# Designing a minibinder against a Chryseobacterium-group acetyltransferase

The target was an acetyltransferase from the Chryseobacterium group, possibly a single domain of it.

Target sequence: MKNSVITPMFNAEKNVNITTSGTLIINKSTIVLANTFITDIDHHYQKIGIPILDQKIIVKKTEIGENCFIGMGVAIQTGTILGNQCIVGSNSVVRGVFPDYSVIVGCSC

Starting binder sequence: HKHYVLNFRPSGGDLNFSKFSEKQKRAIEELLQMASEVLREAEENGASDEEIKKALKRFGARFFKLLVKLNSDVGDTKVDMKAVMMDDQ

Folding the sequences together gives this model.
């Protein structure tokens, strides 16, 4: 499912925002709860006097494994790789590579 | 910002979150929100990383007991927990 952002095999609640340039994968049986944002795109800077379409865009593979539980209001940042059976706590901002069976708890500072 | 990682190593198989009811999902969210509150309070009070990890280990034991109870299909599941702080430079 290389270019698919939402597949029939995972469940997303309301107001889930998935923004991708084609390198985002959400694997089967994963649950994404409400108000969560997931992306494989990043903008380095917003420079004064440059239209937003001319700004530098970074794309890194973002992948969420099978059978994960993504809590409410989570932000999965560009380049994040979650293994299978991961759990992400509500309102966490997540980036990085996490092995299978990780429970990630954070807060926005 | 900072986040902490706990590892869950089931002995009887994986949990199937897609089969959880709405009430079960909310119960999980409630416990996760409690962990976030513990973390925020500890950082506001200047707690050391070791104190935070200790508190999160106690939380993790309660959390994984709930997960095992919610998924009786996996039988006895042993939980091995390790808290890891990750800096988000």

All structures and effects on binding described here were computed, reflecting how a predictive model judged each interface, and none was measured.

## The binder's strand, loop and first helix

Round 1 combined L6V, F8Y, D14E and L32R. In the starting binder, Leu6 and Phe8 made backbone hydrogen bonds with target Val103 and Tyr101, respectively. Asp14 lay against target Gln85 and hydrogen-bonded to Tyr101, while Leu32 rested on target Phe69, Ile87 and Gly89.

Predicted affinity was far lower, so the starting design remained the reference, the best design so far. The variant could not be placed reliably on the target. A charged arginine on a hydrophobic patch was a plausible cause, although it was not tested alone.

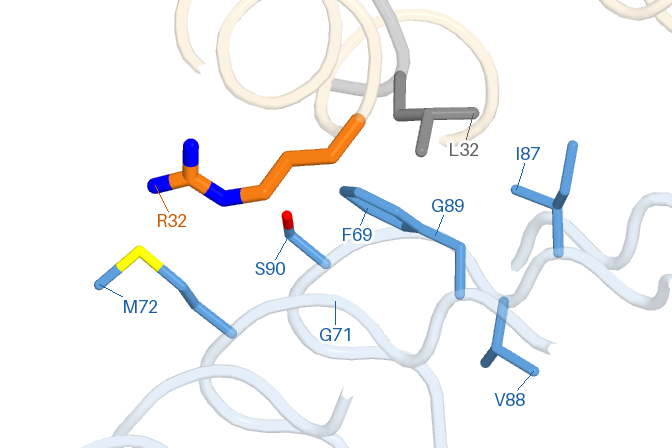
L32R overlaid on the starting pose, with the old side chain in gray, the new one in orange, and target residues including Phe69, Ile87 and Gly89 in blue. Here and below, any dashes link polar atoms that lie close in one sampled model; the text follows the consensus of the predictions, so the two can differ.

Round 2 introduced H1S, L15I, N16D and K25R. His1 had contacted target Val93 and Cys109, and the Leu15 backbone had bonded to target Asn67 and Gln85. Asn16 had grazed target Asn67, and Lys25 had lain across target Ile31 and Phe69.

Predicted binding was improved, and all four mutations entered the reference. Arg25 kept the lysine's contacts, reached target Leu33 and formed a salt bridge with target Glu13. Ser1 and Asp16 made only light contact, and Ile15 retained the bond to target Gln85. Arginine's longer reach toward an acidic partner may have explained the gain, though its share was not isolated.

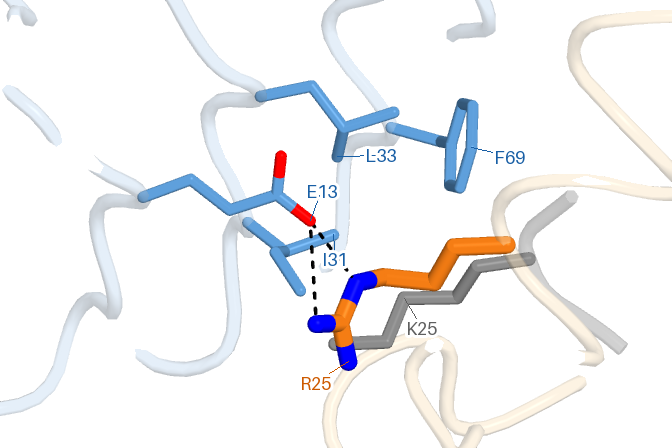
K25R with target Glu13, Ile31, Leu33 and Phe69.

Round 3 tested K2V, V5S, R26M and E29S. Lys2 had paired with the backbone of target Cys107, Val5 had touched target Phe98 and Ser102, and Arg26 had formed a salt bridge with target Glu13. Glu29 had sat against target Leu33, Gly71 and Met72, hydrogen-bonding to the Met72 backbone and to Ser90.

The variant came out behind in the prediction and was dropped. Val2 kept the backbone pairing, Ser5 shifted to target Ile104, and Met26 met target Met72. Ser29 held only the bond to target Ser90, and both salt bridges to target Glu13 disappeared. The thinner polar network around the helix probably contributed.

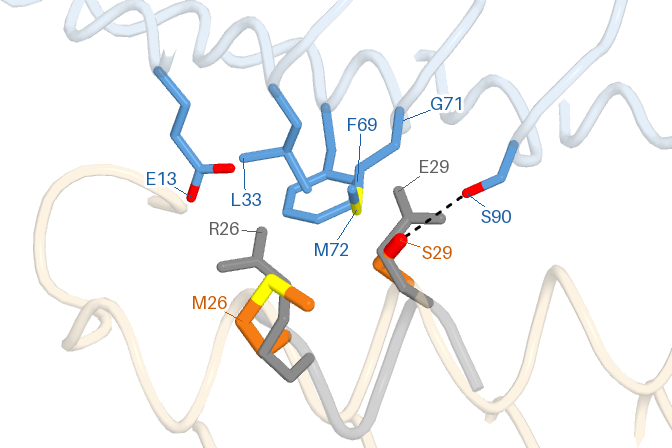
E29S and R26M near target Glu13, Leu33, Met72 and Ser90.

Round 4 brought S1F, D16S, F17M and S36Y. Phe17 had nestled among target Asn67, Cys68, Phe69, Gln85 and Ile87, whereas the other three residues had only brushed the target.

These mutations were expected to reduce affinity and were not kept. Met17 reached the same neighbours, Tyr36 settled on target Val105 and Gly106, and Phe1 and Ser16 stayed peripheral. Binder Phe8, however, lost its packing against target Tyr101 and Val103. That loss, or the exchange of a rigid ring for flexible methionine, may have been responsible.

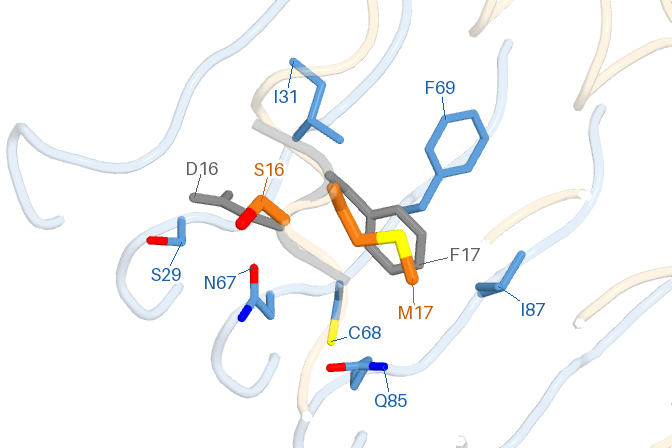
F17M and D16S with target Asn67, Cys68, Phe69 and Ile87.

Round 5 made the single mutation S36A, at a helix serine that skimmed target Val105, Gly106 and Cys107.

Predicted binding was essentially unchanged, and the reference kept Ser36. Alanine still lightly touched target Val105 and Gly106, suggesting that the hydroxyl added little in this design.

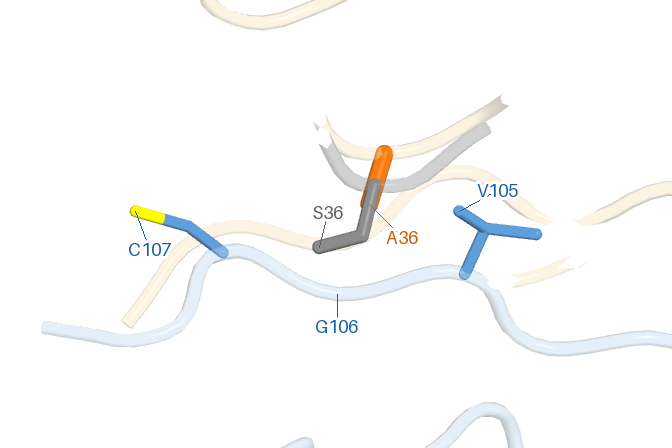
S36A beside target Val105, Gly106 and Cys107.

## The paired strands and their neighbours

Round 6 combined K2Y, F8L, I15A and L32I. Lys2 and Ile15 had bonded through their backbones to target Cys107 and Gln85, respectively. The Phe8 ring had fitted among target Gln85, Ile87, Tyr101 and Val103, and Leu32 had covered target Ile87 and Gly89.

Predicted affinity was much lower, and the reference stood. Tyr2 and Leu8 preserved their backbone bonds, and Ala15 bonded to target Asn67 instead. But Leu8 lost the ring's packing, and Ile32 retained only target Gly89. Both had withdrawn from target Ile87, which suggested that shape mattered here as well as hydrophobicity.

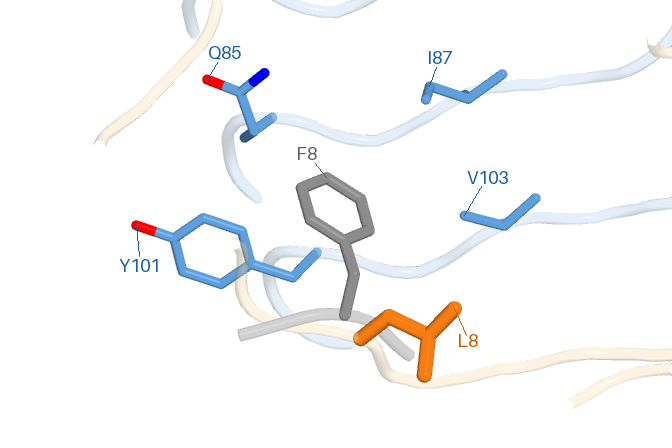
F8L with target Gln85, Ile87, Tyr101 and Val103.

Round 7 tested H3L alone. His3, on the binder's strand, had leaned on target Phe98 and Ile104.

The mutation was predicted to be advantageous and joined the reference. Leu3 lay against target Val94 and Ile104. An aliphatic side chain probably suited these nonpolar neighbours better than a polar imidazole, enough to outweigh losses elsewhere, including the backbone bond between binder Lys2 and target Cys107.

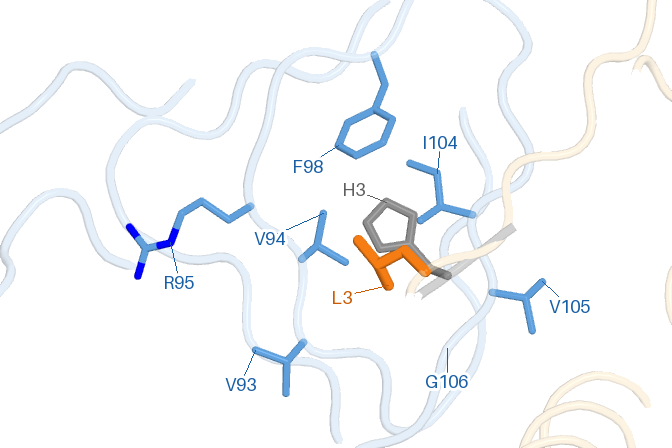
H3L among target Val94, Phe98 and Ile104.

Round 8 introduced L3P, V5T, I15A and R26P. Leu3 had contacted target Val94 and Ile104, and Val5 target Phe98. The Ile15 backbone had bonded to target Asn67 and Gln85, and Arg26 had paired with target Glu13.

The set was predicted to be severely damaging and was discarded. No dependable bound arrangement emerged, so there were no contacts to interpret. Proline lacks an amide hydrogen and restricts the backbone, so placing it in both a strand and a helix may have distorted the binding surface.

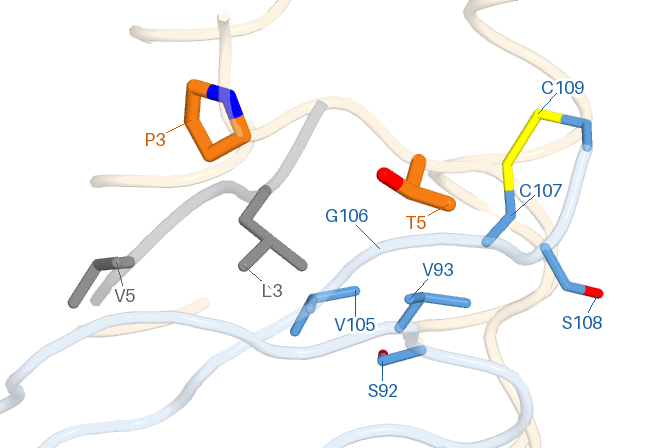
L3P and V5T overlaid on the reference pose, near target Val93, Val105, Gly106 and Cys107.

## The helices and the loop before them

Round 9 paired A35S with E43D in the first helix. Ala35 had just reached target Val105, and Glu43 had grazed target Cys107 and Cys109.

The pair was predicted to be tolerated, without a gain that would change the reference. Ser35 and binder Leu56 now pressed against target Val105, while Asp43 had no lasting contact. Both mutated positions seemed marginal, and extra contacts did not by themselves raise predicted affinity.

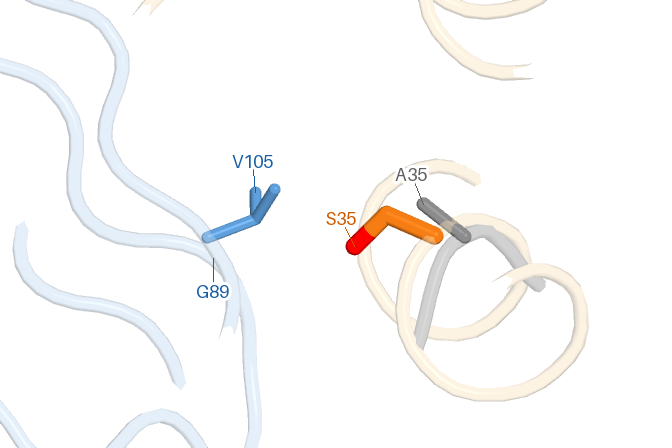
A35S with target Gly89 and Val105.

Round 10 tested E29K and F64I. Glu29 had touched target Leu33 and Met72 and bonded to the Met72 backbone and Ser90. Phe64, in the second helix, had no stable target contact.

Predicted binding was reduced, and neither mutation was kept. Ile64 also stayed clear of the target. Lys29 preserved the packing but lost both hydrogen bonds, and binder Arg25 and Arg26 lost their salt bridges to target Glu13. The charge reversal was the likelier cause, since lysine's ammonium group cannot accept hydrogen bonds as a carboxylate does.

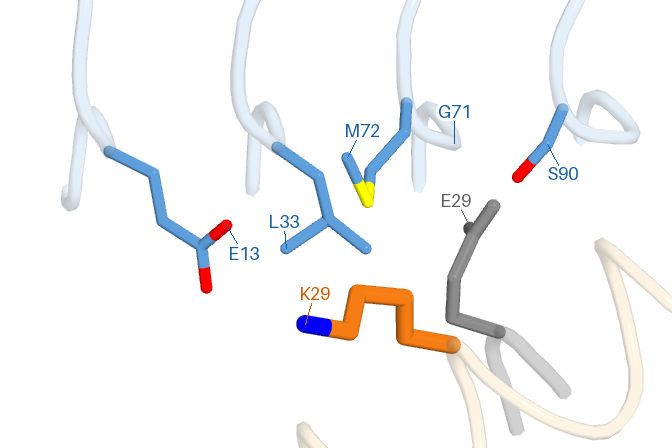
E29K with target Glu13, Leu33, Met72 and Ser90.

Round 11 combined D16H, F17S, S18Q and E43L. Phe17 had packed among target Asn67, Cys68, Phe69 and Ile87, with its backbone bonded to Asn67. Ser18 had rested on target Ser29, while Asp16 and Glu43 had made only glancing contacts.

This variant came out far behind in the prediction and was set aside. Ser17, Gln18 and Leu43 had no persistent partners, and His16 only brushed target Asn67. Binder Phe8 also lost its packing with target Ile87 and Tyr101. Removing the Phe17 ring probably unseated the loop and disturbed the nearby strand.

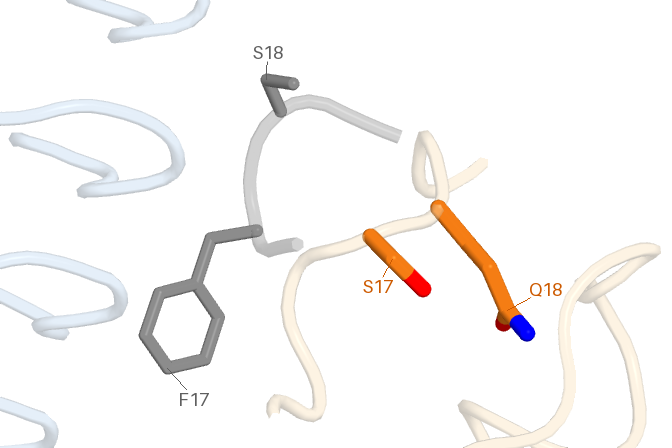
F17S and S18Q, with the previous binder overlaid on the variant's pose.

Round 12 made only S18V, at the loop serine lying against target Ser29.

Predicted affinity stayed about level, so Ser18 remained. Valine made the same contact, suggesting that a hydroxyl was unnecessary here. This fitted the idea that Phe17 had mattered more in the previous round, although glutamine at position 18 was not tested alone.

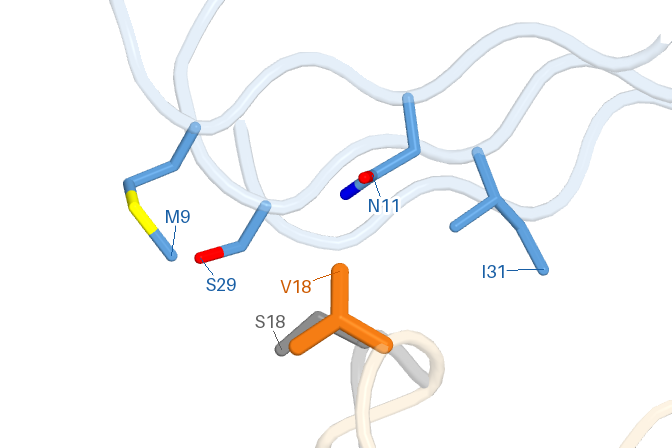
S18V near target Met9, Asn11, Ser29 and Ile31.

Round 13 introduced P10K, R25F, E29D and L39P. Pro10 had touched target Tyr101, and Arg25 had engaged target Glu13 and Phe69. Glu29 had bonded to target Met72 and Ser90, and Leu39 had covered target Val105 and Gly106.

The combination was expected to reduce affinity greatly and was not carried forward. Lys10 still met target Tyr101. Phe25 lay on target Ile31 and Phe69 but could form no salt bridge, the shorter Asp29 kept the bond to target Ser90 but not to Met72, and Pro39 lost contact. Weakened polar anchoring and a proline within the helix could both have contributed.

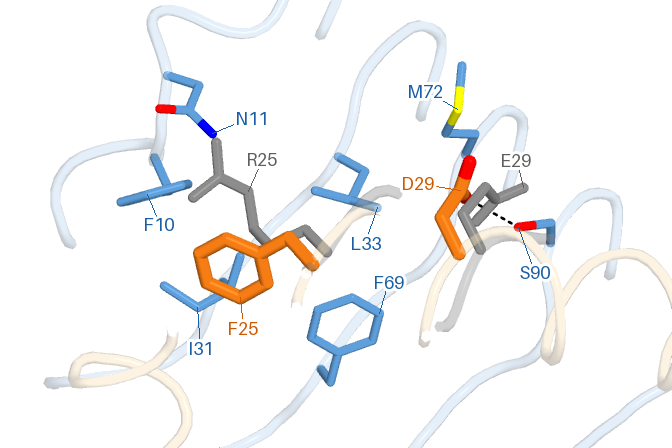
E29D and R25F with target Ile31, Leu33, Phe69, Met72 and Ser90.

## Around target Phe98, Tyr101 and Val103

Round 14 tested F8E, D14E, D16N and E29I. Phe8 had contacted target Gln85, Ile87, Tyr101 and Val103, and Asp14 had bonded to target Tyr101. Asp16 had skimmed target Ser29 and Asn67, and Glu29 had bonded to target Met72 and Ser90.

Predicted binding was sharply reduced, leaving the reference in place. Glu8 retained only its backbone bond, and Glu14 and Asn16 made faint contact. Ile29 lay on target Leu33, Phe69 and Gly71 without hydrogen bonds. The likely problem was a double mismatch, with charge at a largely hydrophobic site and hydrocarbon at a hydrogen-bonding one.

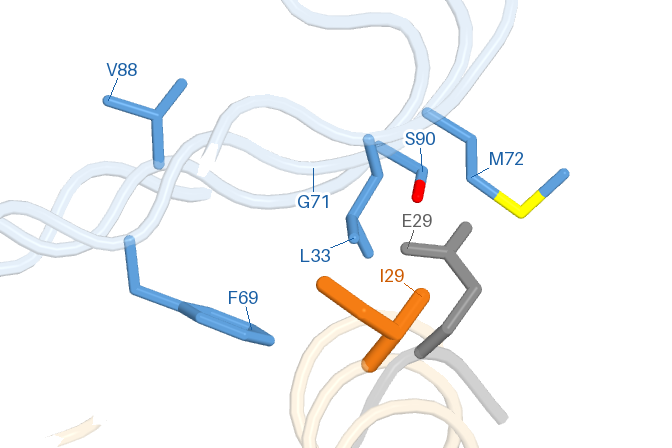
E29I among target Leu33, Phe69, Gly71, Met72 and Ser90.

Round 15 paired V5L with F63L. Val5 had touched target Phe98, and Phe63, in the second helix, had touched target Ile87.

Predicted affinity was higher, and both mutations entered the reference. Leu5 stayed on target Phe98, while Leu63 met target Val103. Binder Leu3 gained target Phe98 and Gly106, and Lys2 recovered its backbone bond with target Cys107. The strand may have seated better, but those gains had also appeared in unfavorable variants, so the contacts did not fully explain the result. Neither mutation could be credited alone.

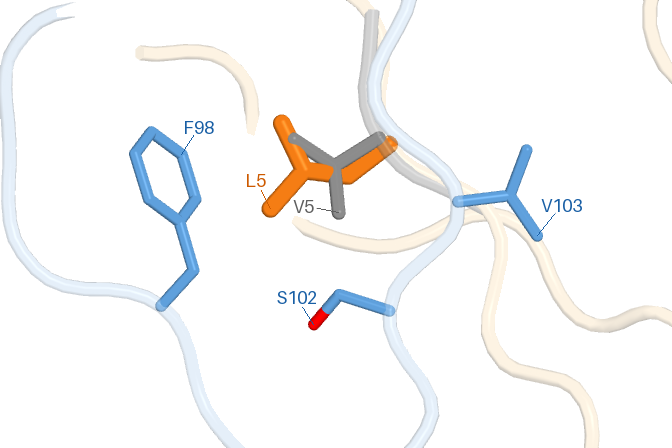
V5L with target Phe98, Ser102 and Val103.

Round 16 combined S1P and D14E. Ser1 had brushed target Cys107 and Cys109, while Asp14 had lain against target Gln85 and Tyr101 and hydrogen-bonded to the latter.

The variant came out about even in the prediction and was not adopted. Pro1 rested on target Cys109, and Glu14 reproduced the aspartate's interactions. Either acid seemed able to serve, making D14E an unlikely main cause of the losses in rounds 1 and 14.

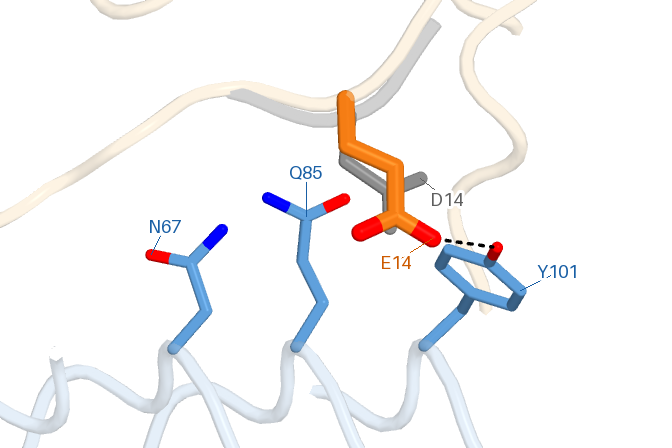
D14E with target Asn67, Gln85 and Tyr101.

## The whole interface

The best design was the reference from round 15, carrying H1S, H3L, V5L, L15I, N16D, K25R and F63L. It came out far ahead of the start in the prediction, with a confidently modelled interface.

Final binder sequence: SKLYLLNFRPSGGDIDFSKFSEKQRRAIEELLQMASEVLREAEENGASDEEIKKALKRFGARLFKLLVKLNSDVGDTKVDMKAVMMDDQ

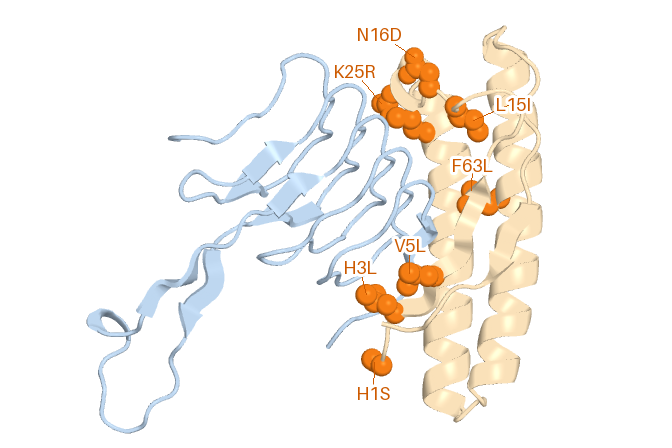
The final complex, with the target in pale blue, the binder in pale orange and side chains that differ from the start as orange spheres.

The predictions favored a binder strand whose backbone paired with target Tyr101, Val103, Val105 and Cys107, backed by hydrophobic side chains. Leucine at binder position 3, beside target Val94 and Ile104, was the only improvement isolated by a single mutation. Leucines at 5 and 63 were favored as a pair. Phenylalanines at 8 and 17 and leucine at 32 appeared to carry the packing around target Phe69, Ile87 and Val103, since every variant replacing one fell behind, though always alongside other mutations.

On the polar side, the predictions favored arginines at binder positions 25 and 26, facing target Glu13, and glutamate at 29. Of the residues tried at 29, only glutamate bonded to both target Ser90 and the Met72 backbone. Position 14 accepted either acid, and positions 1, 18, 35, 36 and 43 tolerated modest changes.

With the same caution about grouped mutations, the predictions argued against charge at binder positions 8 or 32, loss of the rings at 8 or 17, shortening or reversing the charge of Glu29, and proline within the strand or first helix.